# Designing a nanobody against a mycobacterial DUF732 protein

The target is a DUF732 domain-containing protein from Mycobacterium.

Target sequence: MFHFVTTIKGAAIALAVSGIAATALGNTASAHADESTYLSLVHSRDIAAPDPTLISLGYQVCADARAHTPKDNTVQTIDQQAQISDPIEAMFVYNAALINLCPGVQPGP

Starting nanobody, numbered sequentially along the chain: QVQLVESGGGLVQAGGSLRLSCAASGRPLSKYDVAWFRQAPGKEREFVAAVDTDGSTDYADSVKGRFTISRDNAKNTVFLQMNSLKPEDTAVYYCAAGLPGFNTRIIKLYDYWGQGTQVTVSS

This is the structural model for those sequences.
Amino acid sequence: MFHFVTTIKGAAIALAVSGIAATALGNTASAHADESTYLSLVHSRDIAAPDPTLISLGYQVCADARAHTPKDNTVQTIDQQAQISDPIEAMFVYNAALINLCPGVQPGP
Amino acid sequence: QVQLVESGGGLVQAGGSLRLSCAASGRPLSKYDVAWFRQAPGKEREFVAAVDTDGSTDYADSVKGRFTISRDNAKNTVFLQMNSLKPEDTAVYYCAAGLPGFNTRIIKLYDYWGQGTQVTVSS
């Protein structure tokens, strides 16, 4: 059990093992999340939140957008949870997440 | 935060010219990428032209050489000079503003929109 938890860092990688996954590419071949580009963009801004918080909020954008949550509501969540004083910076985080973490997803209304 | 109002639309004969204006209030347009999009009847809204915060411009192929986008930050206004107009240019023209740092053609990243102004080009 614990020993497999250690290889669980690699067990998720077992996804890469199967050439069979290649035959199902059409179902999983949507745009891939690019966390490093997302973080690089957000780091170019004056935003002090730690990377784990920014990543969590970025995927919240994707989930909220898929659920048709209004963009302004998700921006407000980012503003509060990343402790951003300027709502423009929270909007920047939203846009950066949408393009880099879920590029096929439309923004919330 | 940013409110945009387009003006300058109207009816014009083919070969004529119009100048559209996009006046902003709330925040300085100098902080935003600004683009014009248009929507013809029965079509999706399409990119026309953009100017970024550095003054760099981009144009759809269908308007390149005929349309000129310009920004006057002192007047908080962006202009679209439209020359050699064709009936195919008939559309509602929308001004949009978005945060810089992204591709200026990506419509979904423009957060602020005007109401649109009708341009009709008669043959």

All structures and binding outcomes here are computed predictions, not measurements.

## 1. Y to F at position 32

The binder's Y32, in CDR1, only grazes the target's I88. Would a mutant with F here be preferred over the starting sequence?

Yes, it is predicted to bind far better, and it becomes the parent sequence. F32 rests against I88, as does the binder's Y112. Shedding the hydroxyl probably suits this nonpolar neighbor.

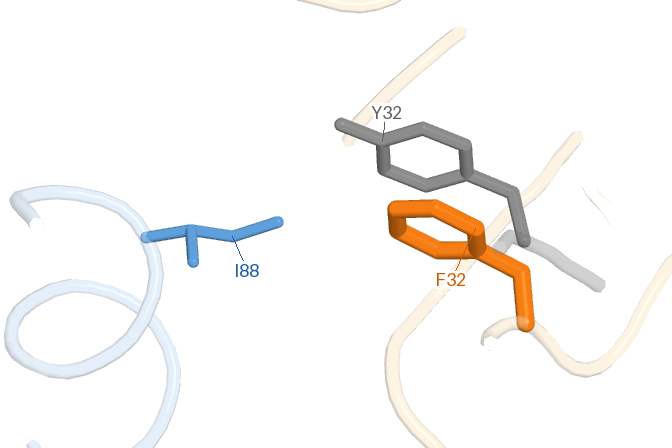
Y to F at position 32 beside target I88, with the old side chain gray, the new one orange and target residues blue. In every panel, a dashed line is a polar contact in that particular model; some don't hold up in repeat predictions, and the text doesn't count them.

## 2. L to P at position 99

The binder's L99, in CDR3, lies against target R45, I88 and F92. Would proline be an upgrade?

No, it is a large predicted downgrade. P99 touches target M91 and F92 but misses R45 and I88. Its ring likely lacks leucine's reach and may constrain the loop.

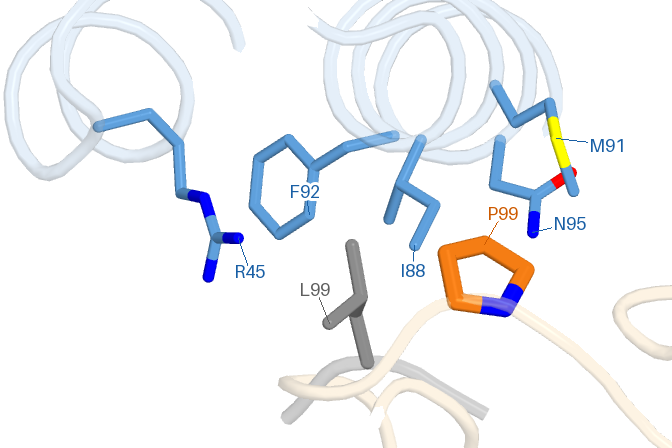
L to P at position 99, with target R45, I88, M91, F92 and N95.

## 3. F to N at position 32

The binder's F32 sits against target I88. Is binding enhanced by a swap to N?

No, predicted binding is greatly diminished. N32 makes no lasting contact, and the binder's R27 loses its salt bridge to target D86. A small polar amide seems a poor replacement for a nonpolar ring beside I88.

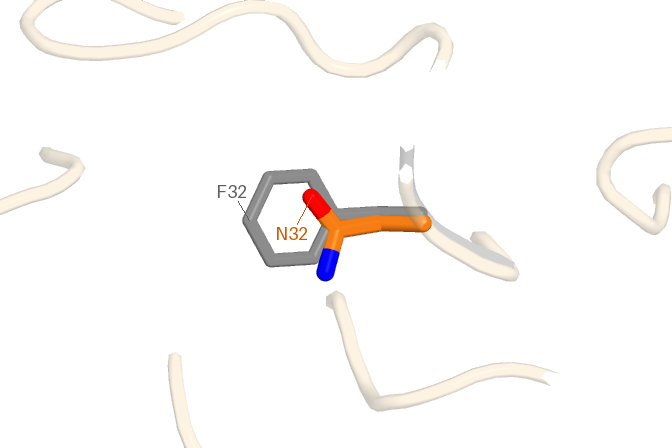
F to N at position 32, with the old binder overlaid on the new pose.

## 4. D to T at position 111

The binder's D111, in CDR3, forms a salt bridge with target K71, hydrogen-bonds to N95 and touches M91. What would happen with T here?

Binding is expected to weaken sharply. T111 only brushes K71 and M91. Both polar links vanish, suggesting that a neutral hydroxyl cannot replace the carboxylate.

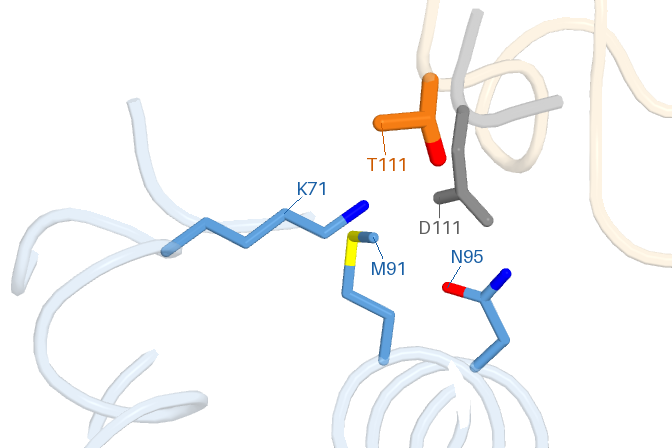
D to T at position 111, with target K71, M91 and N95.

## 5. L to E at position 109

The binder's L109, in CDR3, leans on target N95 and I99. Would the E mutant be preferred?

No, the parent sequence is predicted to bind far better. E109 makes a backbone hydrogen bond with N95 but gives up I99. A charge is probably unwelcome beside that hydrophobic side chain.

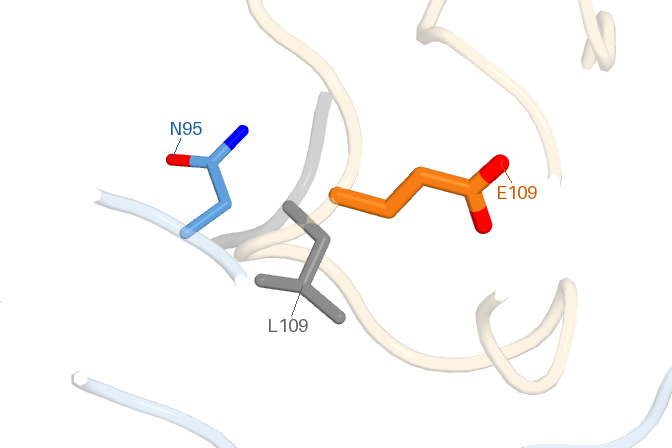
L to E at position 109 near target N95, with the old binder overlaid on the new pose.

## 6. L to G at position 99

Suppose the binder's L99, which meets target R45, I88 and F92, becomes G. Is that an upgrade?

No, the prediction is a steep downgrade. No reliable bound arrangement emerges, so new contacts are unknown. Glycine presumably removes nonpolar surface and loosens the loop.

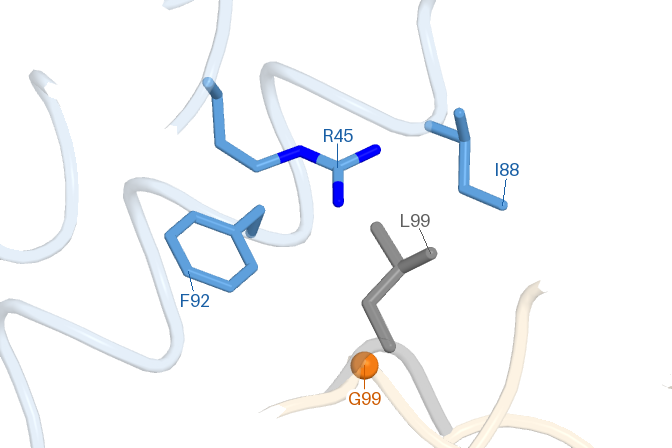
L to G at position 99, overlaid on the parent pose with target R45, I88 and F92.

## 7. P to F at position 100

The binder's P100, in CDR3, lightly touches target R45 and F92. Does F enhance binding?

No, modelled binding falls steeply, and the mutant cannot be placed with confidence. Proline may help shape the loop, or the larger ring may not fit.

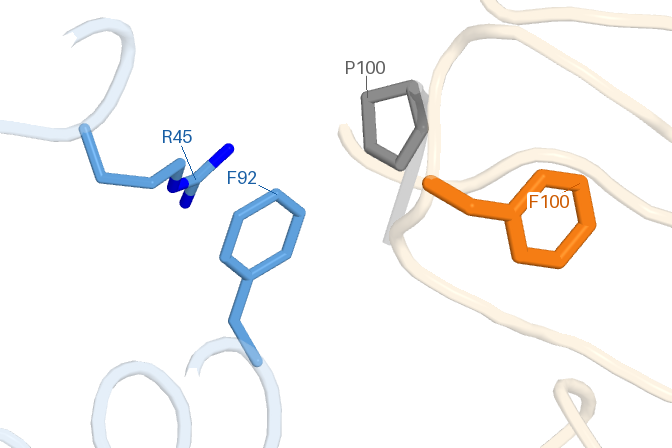
P to F at position 100, overlaid on the parent pose with target R45 and F92.

## 8. F to G at position 102

The binder's F102, in CDR3, nestles among target L41, F92, N95, A96 and I99. What would a swap to G do?

It is predicted to weaken binding greatly, and the mutant's placement is uncertain. Removing the ring likely leaves this mostly hydrophobic patch uncovered.

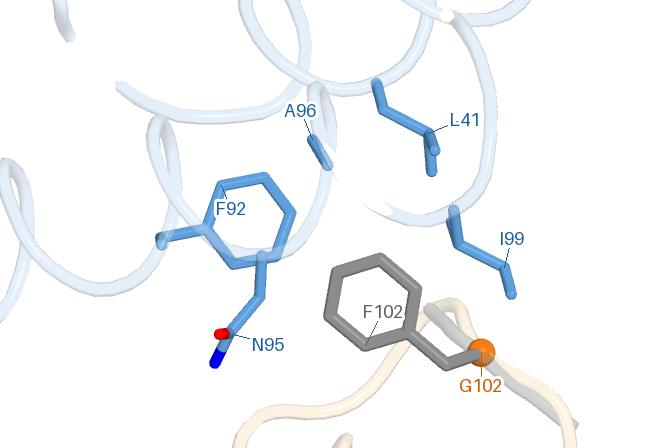
F to G at position 102, overlaid on the parent pose with target L41, F92, N95, A96 and I99.

## 9. L to H at position 109

The binder's L109 contacts target N95 and I99. Would H be preferred here?

No, the parent sequence binds better in the prediction. H109 skims both residues, although the binder's K108 gains contacts with them. The polar ring probably matches I99 less well than an aliphatic group.

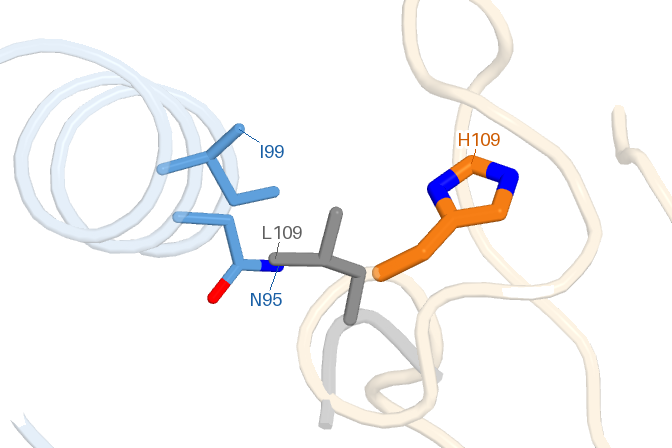
L to H at position 109, with target N95 and I99.

## 10. L to V at position 109

Suppose the same L109, against target N95 and I99, becomes V. Is that an upgrade?

Yes, it is a predicted upgrade, and this mutant becomes the parent sequence. V109 keeps only the I99 contact, while the binder's K108 gains target I99 but loses L98 and P103. A compact nonpolar group may fit more comfortably, though the contacts do not clearly explain the gain.

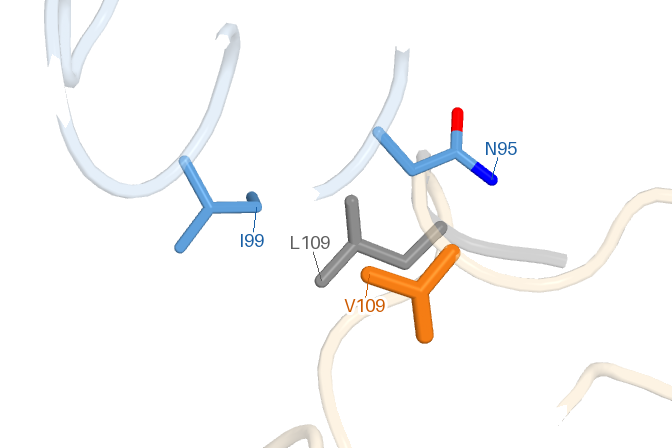
L to V at position 109, with target N95 and I99.

## 11. L to A at position 99

The binder's L99 still spans target R45, I88 and F92. Is binding enhanced with A?

No, computed binding is much diminished. A99 reaches only F92, and the binder's K108 and V109 lose target I99. A methyl group seems too short to bridge this surface.

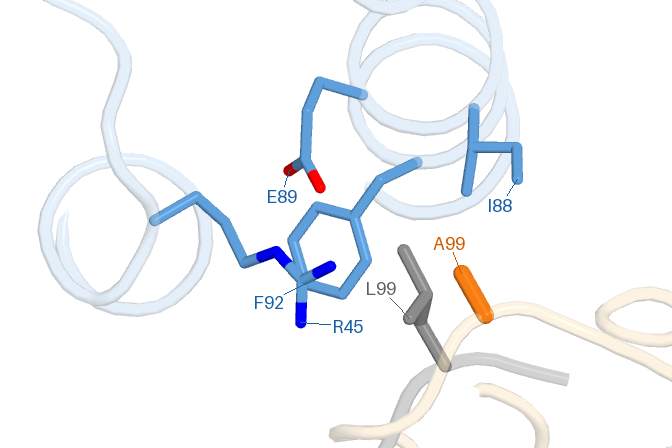
L to A at position 99, with target R45, I88, E89 and F92.

## 12. F to L at position 102

The binder's F102 now touches target L41, F92, N95 and A96. What would happen with L?

Binding is expected to weaken greatly. Yet L102 keeps all four neighbors and adds I99, which the binder's K108 loses. The contacts leave the drop unexplained; perhaps a broad, flat ring fills the site better.

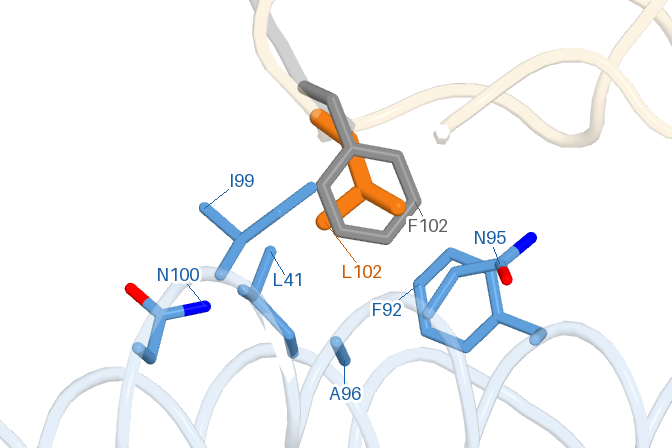
F to L at position 102, with target L41, F92, N95, A96, I99 and N100.

## 13. L to P at position 99

With V109 in place, the binder's L99 lies against target R45, I88 and F92. Would proline be preferred in this setting?

No, the parent sequence is predicted to bind far better. The binder shifts, P99 again meets M91 and F92, and the binder's F102 loses target L41. Proline's short reach and rigid backbone remain plausible causes.

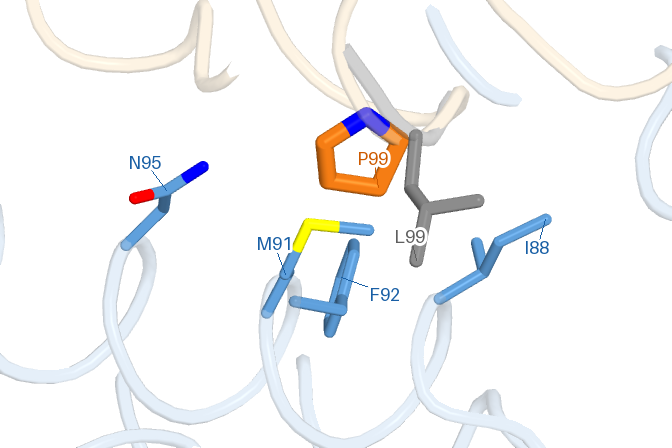
L to P at position 99, with the old binder overlaid on the new pose and target I88, M91, F92 and N95.

## 14. G to N at position 101

The binder's G101, in CDR3, just brushes target L41. Would N be an upgrade?

No, it is a large predicted downgrade, even though N101 hydrogen-bonds to target S44 and touches F92. These gains cannot explain the loss. The loop may need a backbone shape that glycine adopts more easily.

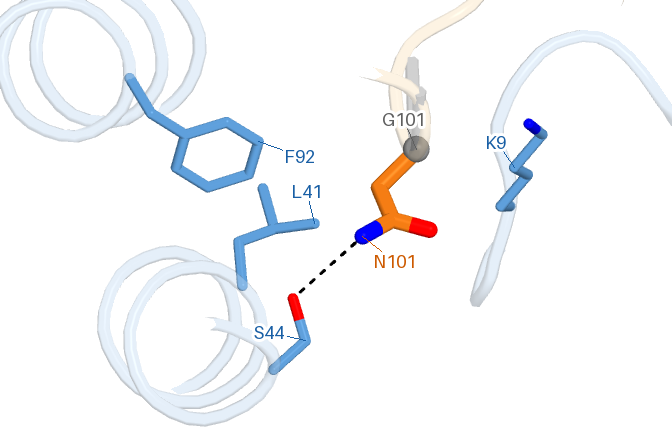
G to N at position 101, with the old binder overlaid on the new pose and target K9, L41, S44 and F92.

## 15. L to R at position 99

The binder's L99 adjoins target R45, I88 and F92. Does R enhance binding?

No, predicted binding drops sharply, with no dependable model of the complex. A long, positive side chain probably clashes with the nonpolar surface and may be repelled by R45.

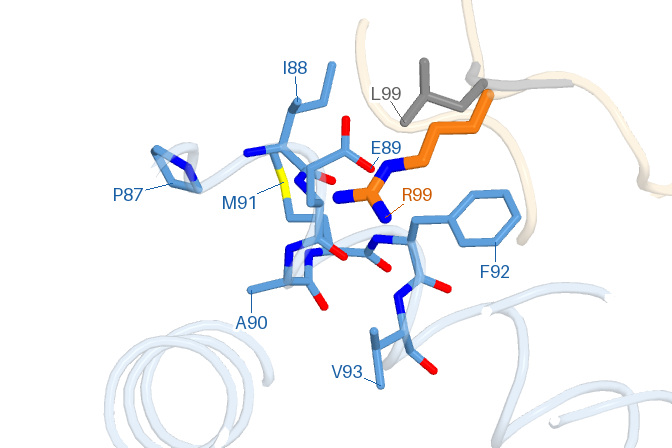
L to R at position 99, overlaid on the parent pose with target residues P87 through V93.

## 16. R to G at position 27

The binder's R27, in CDR1, forms a salt bridge with target D86 and touches I88. What would G do?

It is expected to weaken binding. G27 holds neither contact, and the binder's F32 also loses I88. The charge pair may help keep CDR1 against the target.

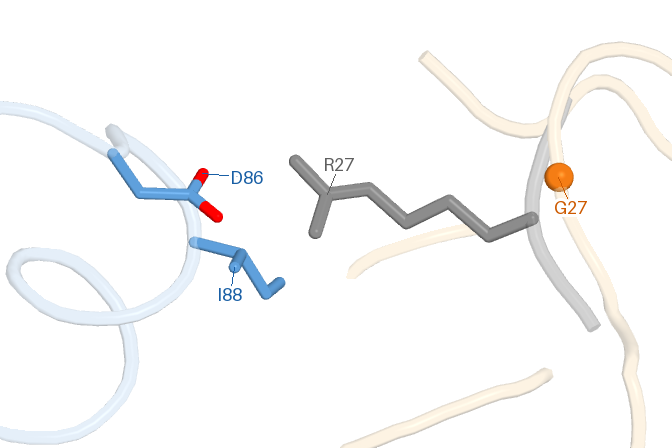
R to G at position 27, with target D86 and I88.

## 17. G to F at position 98

The binder's G98, in CDR3, has no consistent target contact. Would the F mutant be preferred?

Yes, it is predicted to bind better and becomes the parent sequence. F98 settles against target I88, M91 and F92, likely covering hydrophobic surface that glycine left open. The binder's K108 also regains target L98 and P103.

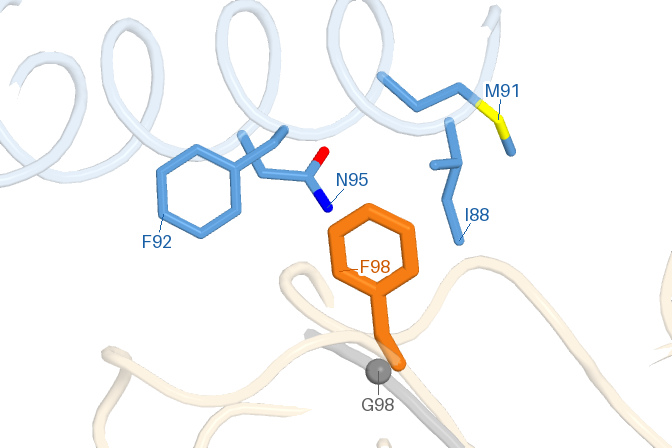
G to F at position 98, with target I88, M91, F92 and N95.

## What this target wants from a binder

The best design carries Y to F at position 32, L to V at position 109 and G to F at position 98. It is predicted to bind far better than the start, with a confidently modelled interface.

Final sequence: QVQLVESGGGLVQAGGSLRLSCAASGRPLSKFDVAWFRQAPGKEREFVAAVDTDGSTDYADSVKGRFTISRDNAKNTVFLQMNSLKPEDTAVYYCAAFLPGFNTRIIKVYDYWGQGTQVTVSS

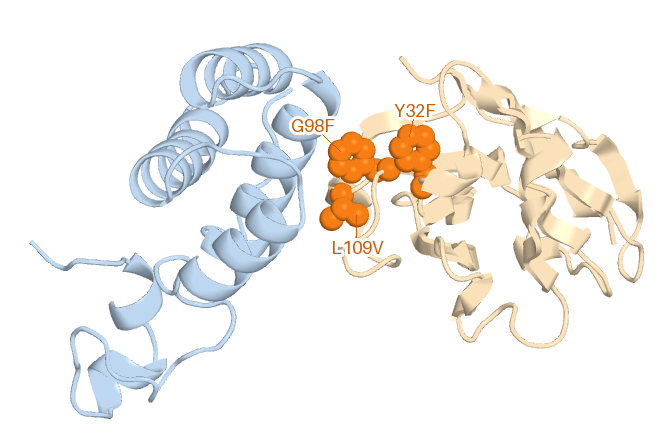
The final complex, with the target pale blue, the binder pale orange and the changed side chains as orange spheres.

The predictions favor nonpolar cover for the target's helical face from I88 to I99. On the binder, that means phenylalanine at 32, 98 and 102, leucine at 99 and compact valine at 109. Charged partners complete the interface: binder R27 with target D86, and binder D111 with target K71. The binder's I106, K108 and Y112 also make contact but were never swapped.

The predictions argue against polar or charged replacements at 32, 99 and 109, smaller side chains at 99 and 102, and removing either salt bridge. They also favor keeping the binder's P100 and G101, which may shape the loop despite touching little.